Side-chain requirements of a minibinder against an Anopheles TsetseEP domain protein

A helical surface that mixes aliphatic side chains with many glutamates poses a double problem: a binder has to cover the nonpolar groups while leaving the carboxylates in reach of water or a polar partner. The target here, a TsetseEP domain-containing protein from Anopheles, presents such a surface to a 66-residue minibinder that engages it with two helices. All structures and outcomes below are computed predictions, with no affinity measurement behind them.

Target sequence: MKLLLVLGVVVAYLGQLHAGPVVADHSLVAISSTRNELFKEFDHLLNGIAKEAIDSLSSLQQNTEKQVASVETAIQDLETLYNDKVLKEISKYDGVLQELETKVSPCFGAVPEDIKKIVHGARGQAGVCAKNTIARVREIKKNVEAHIHFGLGKVQDIVAIGRQCIVDNKGILEQINCALESAPKAVSIVEEIVRDAATLIAESSQEVADISVDTEQCLAVAVQDAVGRFNDALKKVSECLGDE

Starting binder: SEFDKMSFKEKLVVFINNIITKLAILPNAQPDPDSAEARFIRRLLARFRRPAGEYAAQAQREADAQ

Predicted structure:
Amino acid sequence: MKLLLVLGVVVAYLGQLHAGPVVADHSLVAISSTRNELFKEFDHLLNGIAKEAIDSLSSLQQNTEKQVASVETAIQDLETLYNDKVLKEISKYDGVLQELETKVSPCFGAVPEDIKKIVHGARGQAGVCAKNTIARVREIKKNVEAHIHFGLGKVQDIVAIGRQCIVDNKGILEQINCALESAPKAVSIVEEIVRDAATLIAESSQEVADISVDTEQCLAVAVQDAVGRFNDALKKVSECLGDE
Amino acid sequence: SEFDKMSFKEKLVVFINNIITKLAILPNAQPDPDSAEARFIRRLLARFRRPAGEYAAQAQREADAQ
Repeated sequence: MKLLLVLGVVVAYLGQLHAGPVVADHSLVAISSTRNELFKEFDHLLNGIAKEAIDSLSSLQQNTEKQVASVETAIQDLETLYNDKVLKEISKYDGVLQELETKVSPCFGAVPEDIKKIVHGARGQAGVCAKNTIARVREIKKNVEAHIHFGLGKVQDIVAIGRQCIVDNKGILEQINCALESAPKAVSIVEEIVRDAATLIAESSQEVADISVDTEQCLAVAVQDAVGRFNDALKKVSECLGDE
Repeated sequence: SEFDKMSFKEKLVVFINNIITKLAILPNAQPDPDSAEARFIRRLLARFRRPAGEYAAQAQREADAQ
């Protein structure tokens, strides 16, 4: 019964198609088929450019992590490295210090404590250098994270455009118009995301280089200050001995 | 694929030209070539043929600069 009923319905519809001027459904089918093909190609375009945007944002993230890693590692050892540099400069006077230890004079009473204060103060200055460097690295990371967040949000919007064109427009031709109007806008947005990611990679690389130079200069000043204070302490001892 | 290797402008041109080609056939397939549907399709074609040419020229200039 089911098969004979279906065959009867099919034969009746085929008879209707041969009856002549009822072709209005043919034009709607052709338009609907074209819309379906268009939206497959539109989604292919949108997914393709979205993938390129995602790849660019991933490269930005990976490049930023690589660029800051060596600076972050160097910061962990900064106080130790600085302390070794100060001790290396002071060691040039080991012969003088040994001679001072053998003398019995009131002029030498504060020297060991003064040296300890100089070295301790110098470590504090290296800590300031490290703190400033950490803050600049955090700003780089913050700016990169903001662009990635913005870019991923735009990618989410872009991959949904095909669906939105269909949901927002009841007519098939209006849906096609939506896709044609939206395609250049979507391309422009992705071009901006990719260009801005490349710019930020370059700017972050320059800032990391500047941070490295500025950190070395900060340390050099701190070393010079510590050595200066050390020399002033020795000069006071020399003057004290001369008055005796 | 070849599509994946295209610039963004080249991808846009491929998309728009494919749709223009498909839309250009539809008015002749309509039972009434002066129907509202046929007229709407002709308006779409008129709006997008010039921009498609402009995008294609821009994509070519970008390719030549490389």

Each round applies one or more swaps to the template, meaning the best design so far, and is judged against it.

Round 1 applies D4N/I19N/K22N, and predicted affinity is much lower. In the template, binder Ile19 rests on target Leu38 and Leu180, binder Lys22 pairs with target Glu41, and Asp4, in a binder loop, only grazes target Glu52. The variant cannot be placed reliably. Losing both a nonpolar contact and a salt bridge is a plausible cause, though the swaps are not separated.

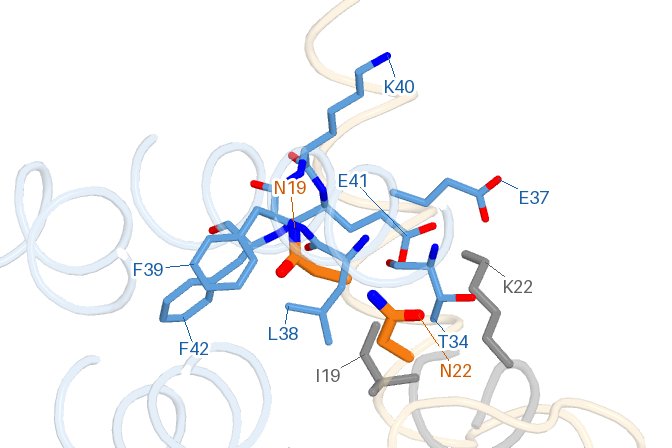
I19N and K22N overlaid on the template pose near target Leu38 and Glu41, with old side chains gray, new ones orange and target residues blue. Each close-up shows one of several predicted models, with close polar atoms joined by dashes; some don't hold up in repeat predictions, and the text doesn't count them.

Round 2 makes the single swap F15R, which is predicted to be strongly deleterious. Phe15, on the binder's first helix, lies against target Glu41, Phe42, Leu45 and Ala183, and with arginine no dependable pose emerges. In this template, a flexible, charged side chain apparently cannot replace the ring on a largely nonpolar patch.

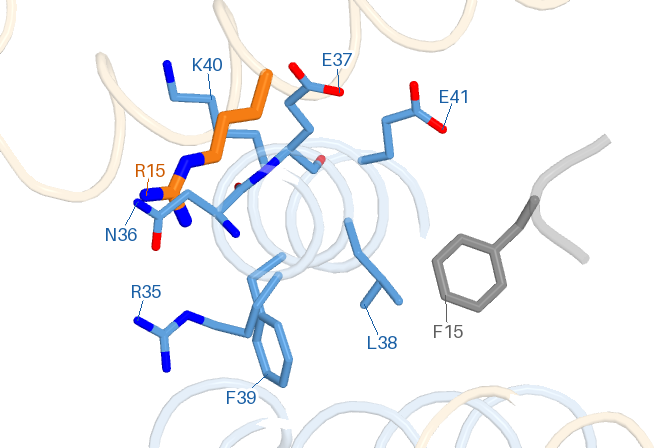
F15R overlaid on the template pose, beside target Glu37, Leu38 and Glu41.

In round 3, N18S/L23G/P31K is far inferior by the score. Binder Asn18 originally hydrogen-bonds to target Glu41, while binder Leu23 and Pro31 touch target Ile176 and Ser27, respectively. The variant's placement is uncertain. Serine has less reach, glycine removes a nonpolar side chain and favors helices poorly, and losing proline may loosen the loop, so any of them could contribute.

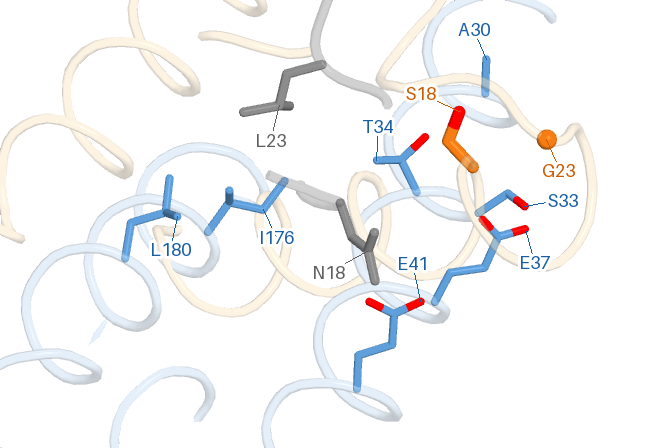
L23G and N18S overlaid on the template pose, with target Thr34, Glu41 and Ile176.

Round 4 introduces K9H/L12W/N18H, and predicted affinity is again much lower. The swaps replace binder Lys9, which forms a salt bridge with target Glu191, binder Leu12, which sits on target Ala183, Pro184 and Val187, and the hydrogen-bonding Asn18. No convincing complex results. Mostly neutral histidine is probably a poor substitute for lysine, and tryptophan may be too bulky for the leucine's place.

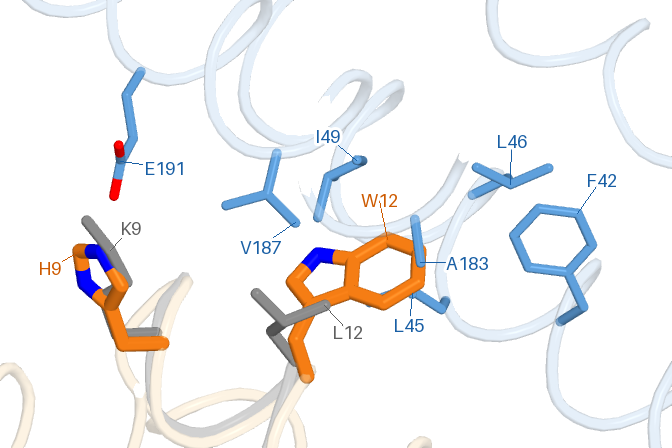
L12W and K9H overlaid on the template pose, near target Ala183, Val187 and Glu191.

Round 5 combines F15R/A24T/P51L, which is far superior by the score and becomes the template. On the binder's second helix, Pro51 has no steady target contact, whereas Leu51 reaches target Leu180. Binder position 24 makes no lasting contact as either residue. The pose shifts, and Arg15 lies along target His44 and Leu45, which binder Phe3 vacates. Binder Phe8 trades target Glu191 for Val187, and binder Leu12 and Ile19 gain target Ile49 and Glu41, respectively.

Since F15R alone is deleterious, the gain depends on at least one of its companions. Leu51 is the likelier contributor, as it adds nonpolar contact and removes a proline from a helix, but no variant isolates it.

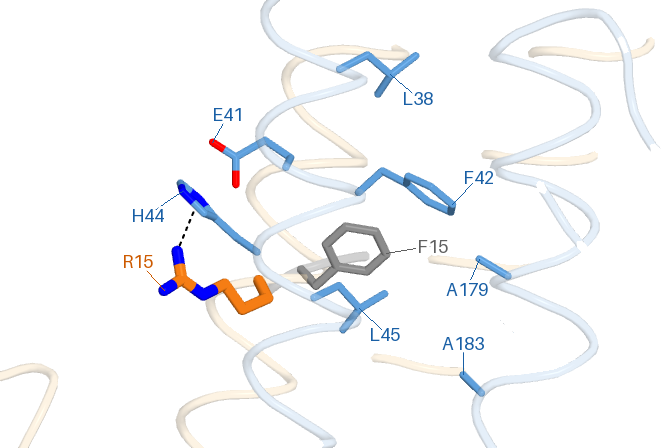
F15R among target Glu41, Phe42, His44 and Leu45.

Round 6 adds N18D/L23R/L26M to the new template and is predicted to be highly deleterious. Binder Asn18 still hydrogen-bonds to target Glu41 in the template, where binder Leu23 and Leu26 now cover target Leu38 and Thr34. The variant has no trustworthy pose. Aspartate would face a like charge and arginine would bring charge onto a leucine, either of which might explain the loss; methionine's share is unknown.

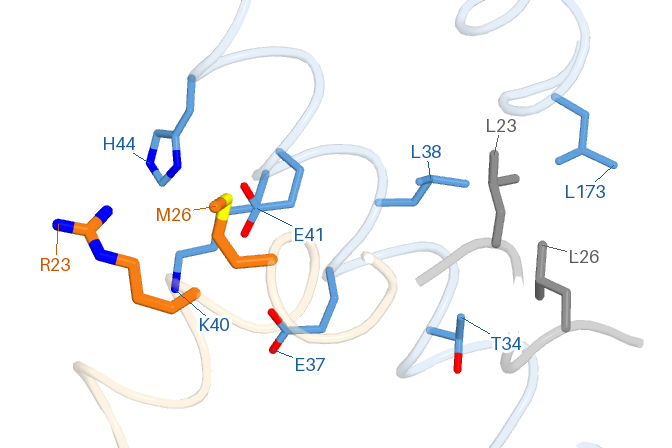
L23R and L26M overlaid on the template pose, near target Thr34, Glu37 and Leu38.

With L26Q alone in round 7, predicted affinity is much lower. Binder Leu26 leans on target Thr34, but Gln26 finds no steady partner, and the pose moves. A nonpolar contact at this end of the first helix seems to help hold the binder in register.

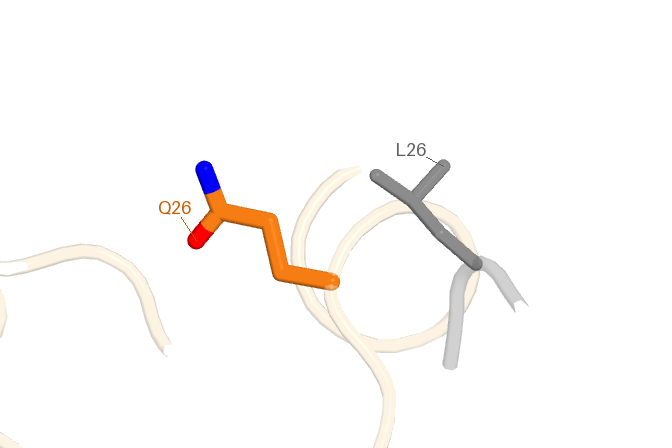
L26Q with the old binder overlaid on the new pose, where no target residue is near enough to draw.

Round 8 tests F8R/I19N/L51W, which is markedly inferior by the score. In the template, binder Phe8 nestles among target Ile49, Glu52, Val187 and Val190, Ile19 meets target Glu41 and Leu45, and Leu51 meets target Leu180. The variant docks differently: Arg8 pairs with target Glu174, Asn19 hydrogen-bonds to target Asn177, and Trp51 contacts target Thr34, Leu38, Ile172 and Ile176. These new interactions belong to another arrangement and apparently do not make up for the original packing.

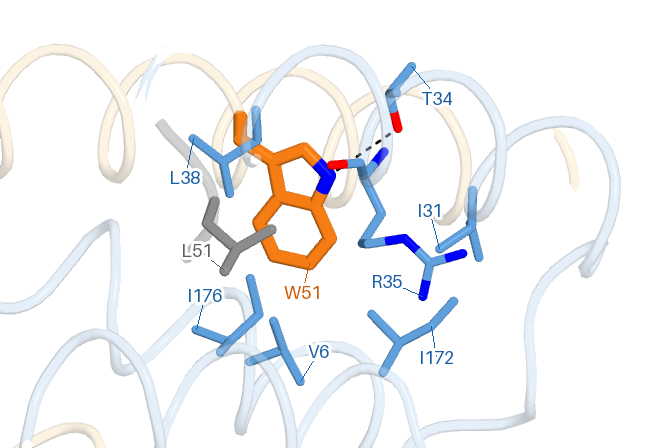
L51W with the old binder overlaid on the new pose, near target Thr34, Leu38, Ile172 and Ile176.

The swap in round 9, I16V, is predicted to be neutral, and the template keeps isoleucine. Either binder residue only brushes target Leu45, which is consistent with one methyl group mattering little here.

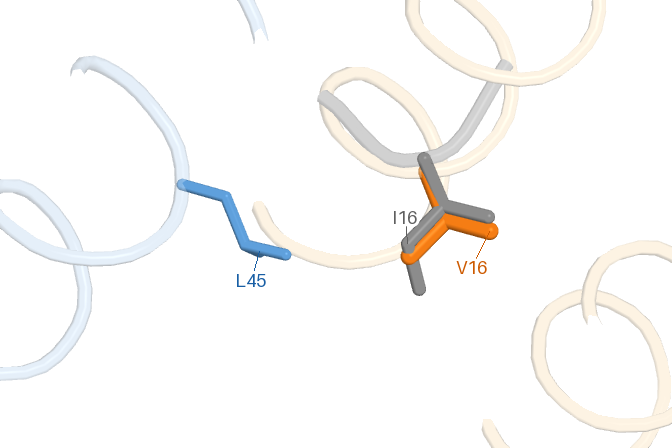
I16V beside target Leu45.

In round 10, F8L gives a much lower predicted affinity. Binder Leu8 keeps the ring's target neighbors, Ile49, Glu52, Val187 and Val190. Elsewhere the changes are mixed: binder Lys11 gains a salt bridge to target Glu52, for example, while binder Leu12 and Phe40 lose target Val187 and Asn177. The contacts alone do not explain the drop, though leucine may fill the space less completely than a broad aromatic ring.

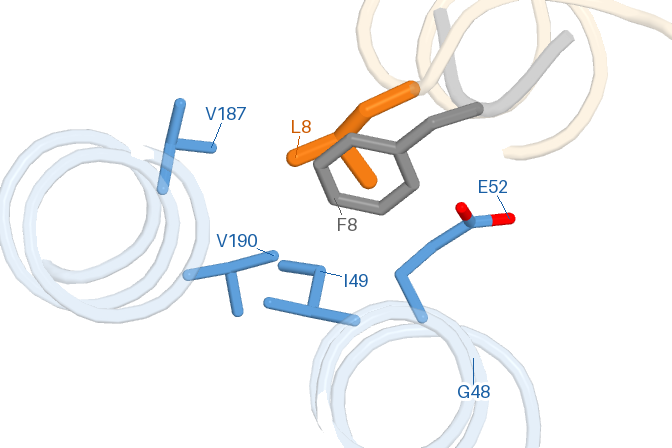
F8L among target Ile49, Glu52, Val187 and Val190.

Round 11 makes Y55I, and the result is far inferior by the score. Tyr55, on the binder's second helix, reaches target Val187, whereas Ile55 holds no steady contact. The shorter, branched side chain probably cannot span the gap, and a new contact between binder Phe8 and target Glu191 does not compensate.

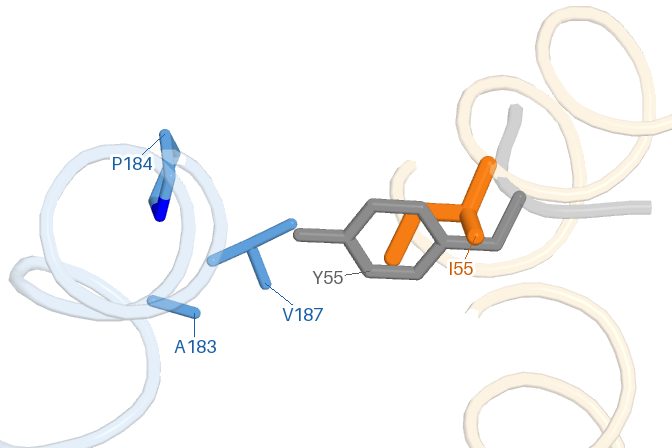
Y55I near target Ala183, Pro184 and Val187.

K22H/E37L/F40L, in round 12, is predicted to be strongly deleterious. Binder Lys22 touches target Glu37, and His22 extends that contact to target Leu38 and Glu41. The binder's own Glu37, on becoming leucine, gives up a salt bridge to target Arg35 and most of its contact with target Leu173. Binder Leu40 retains Leu173 but loses the phenylalanine's reach to target Glu174 and Asn177. These second-helix losses are a reasonable explanation, although histidine may share the cost.

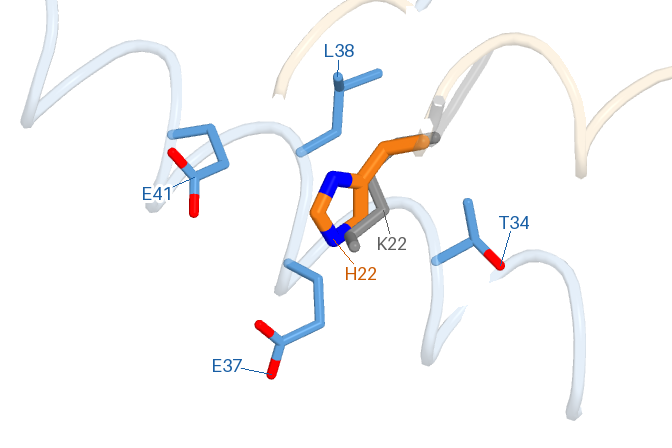
K22H beside target Thr34, Glu37, Leu38 and Glu41.

Round 13 brings F8R/L26Y/Y55D, and predicted affinity is far lower. The variant has no well-defined pose. The swaps remove the binder's Phe8 from its largely nonpolar niche, Leu26 from target Thr34 and Tyr55 from target Val187. Each position has already proved sensitive alone, and placing charges against the target's valines is probably unfavorable.

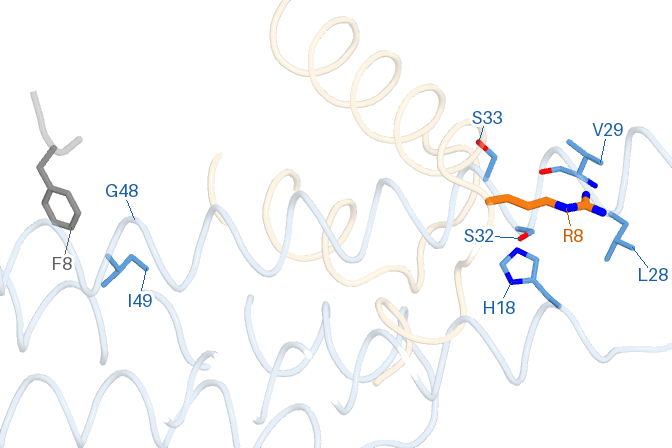
F8R overlaid on the template pose, with target Gly48 and Ile49 among the residues drawn.

Round 14 makes F48A, which is predicted to be beneficial and is carried into the template. Binder Phe48 lies on target Ile176 and Leu180, while Ala48 only skims Leu180. Other binder residues take up that surface: Ile16 gains Leu180, and Ile19 and Leu44 gain Ile176. The ring may have acted as a spacer, so that removing it lets both helices settle against the target.

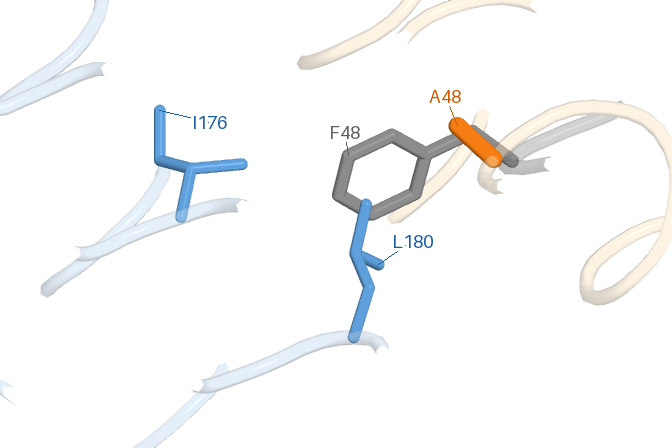
F48A next to target Ile176 and Leu180.

In round 15, R15Y is about level with the template by the score, so arginine stays. Binder Arg15 touches target Leu45, and Tyr15 adds target His44 and Gly48, while binder Lys11 gains a salt bridge to target Glu52. The added contacts bring no clear benefit, and the tie suggests that this pose does not need a positive charge at position 15.

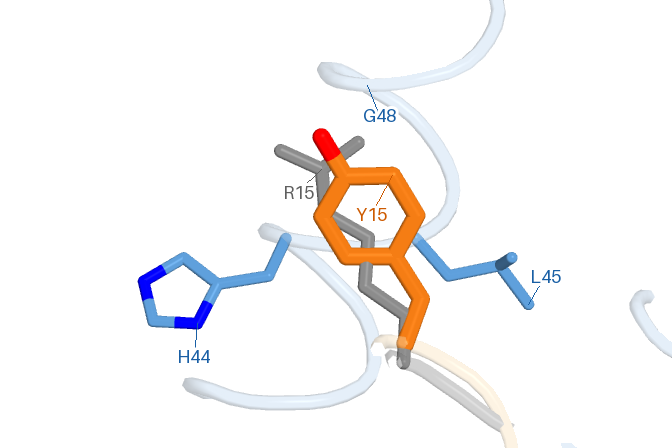
R15Y beside target His44, Leu45 and Gly48.

The best design overall is that of round 14, carrying F15R/A24T/F48A/P51L. Its predicted affinity is much higher than that of the starting binder, and its interface is modelled with confidence.

Final binder: SEFDKMSFKEKLVVRINNIITKLTILPNAQPDPDSAEARFIRRLLARARRLAGEYAAQAQREADAQ

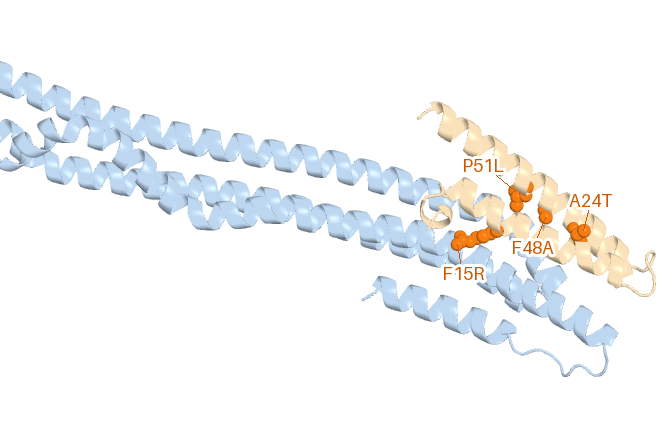
The whole final complex, with the target pale blue, the binder pale orange and side chains that differ from the start as orange spheres.

On the binder's first helix, the predictions favor phenylalanine at position 8, among target Ile49, Val187 and Val190, and leucine at 26, against target Thr34. On the second, they favor tyrosine at 55, reaching target Val187, and a small residue at 48, which appears to let other aliphatic side chains cover target Ile176 and Leu180. Single swaps support each of these choices. Leu51 is favored as part of a combination with Thr24 and Arg15, and in the final setting position 15 accepts arginine or tyrosine.

Grouped swaps give less direct support for keeping the binder's Leu12, Ile19, Leu23 and Phe40 as nonpolar contacts, its Asn18 and Lys22 beside target glutamates, and its Lys9 and Glu37 paired with target Glu191 and Arg35. Binder Arg47 also bridges to target Glu181, though it is never varied. The predictions argue against shrinking the rings at 8 and 55, against putting polar or charged groups in place of these nonpolar contacts, and against assuming that a larger side chain or an extra contact must help.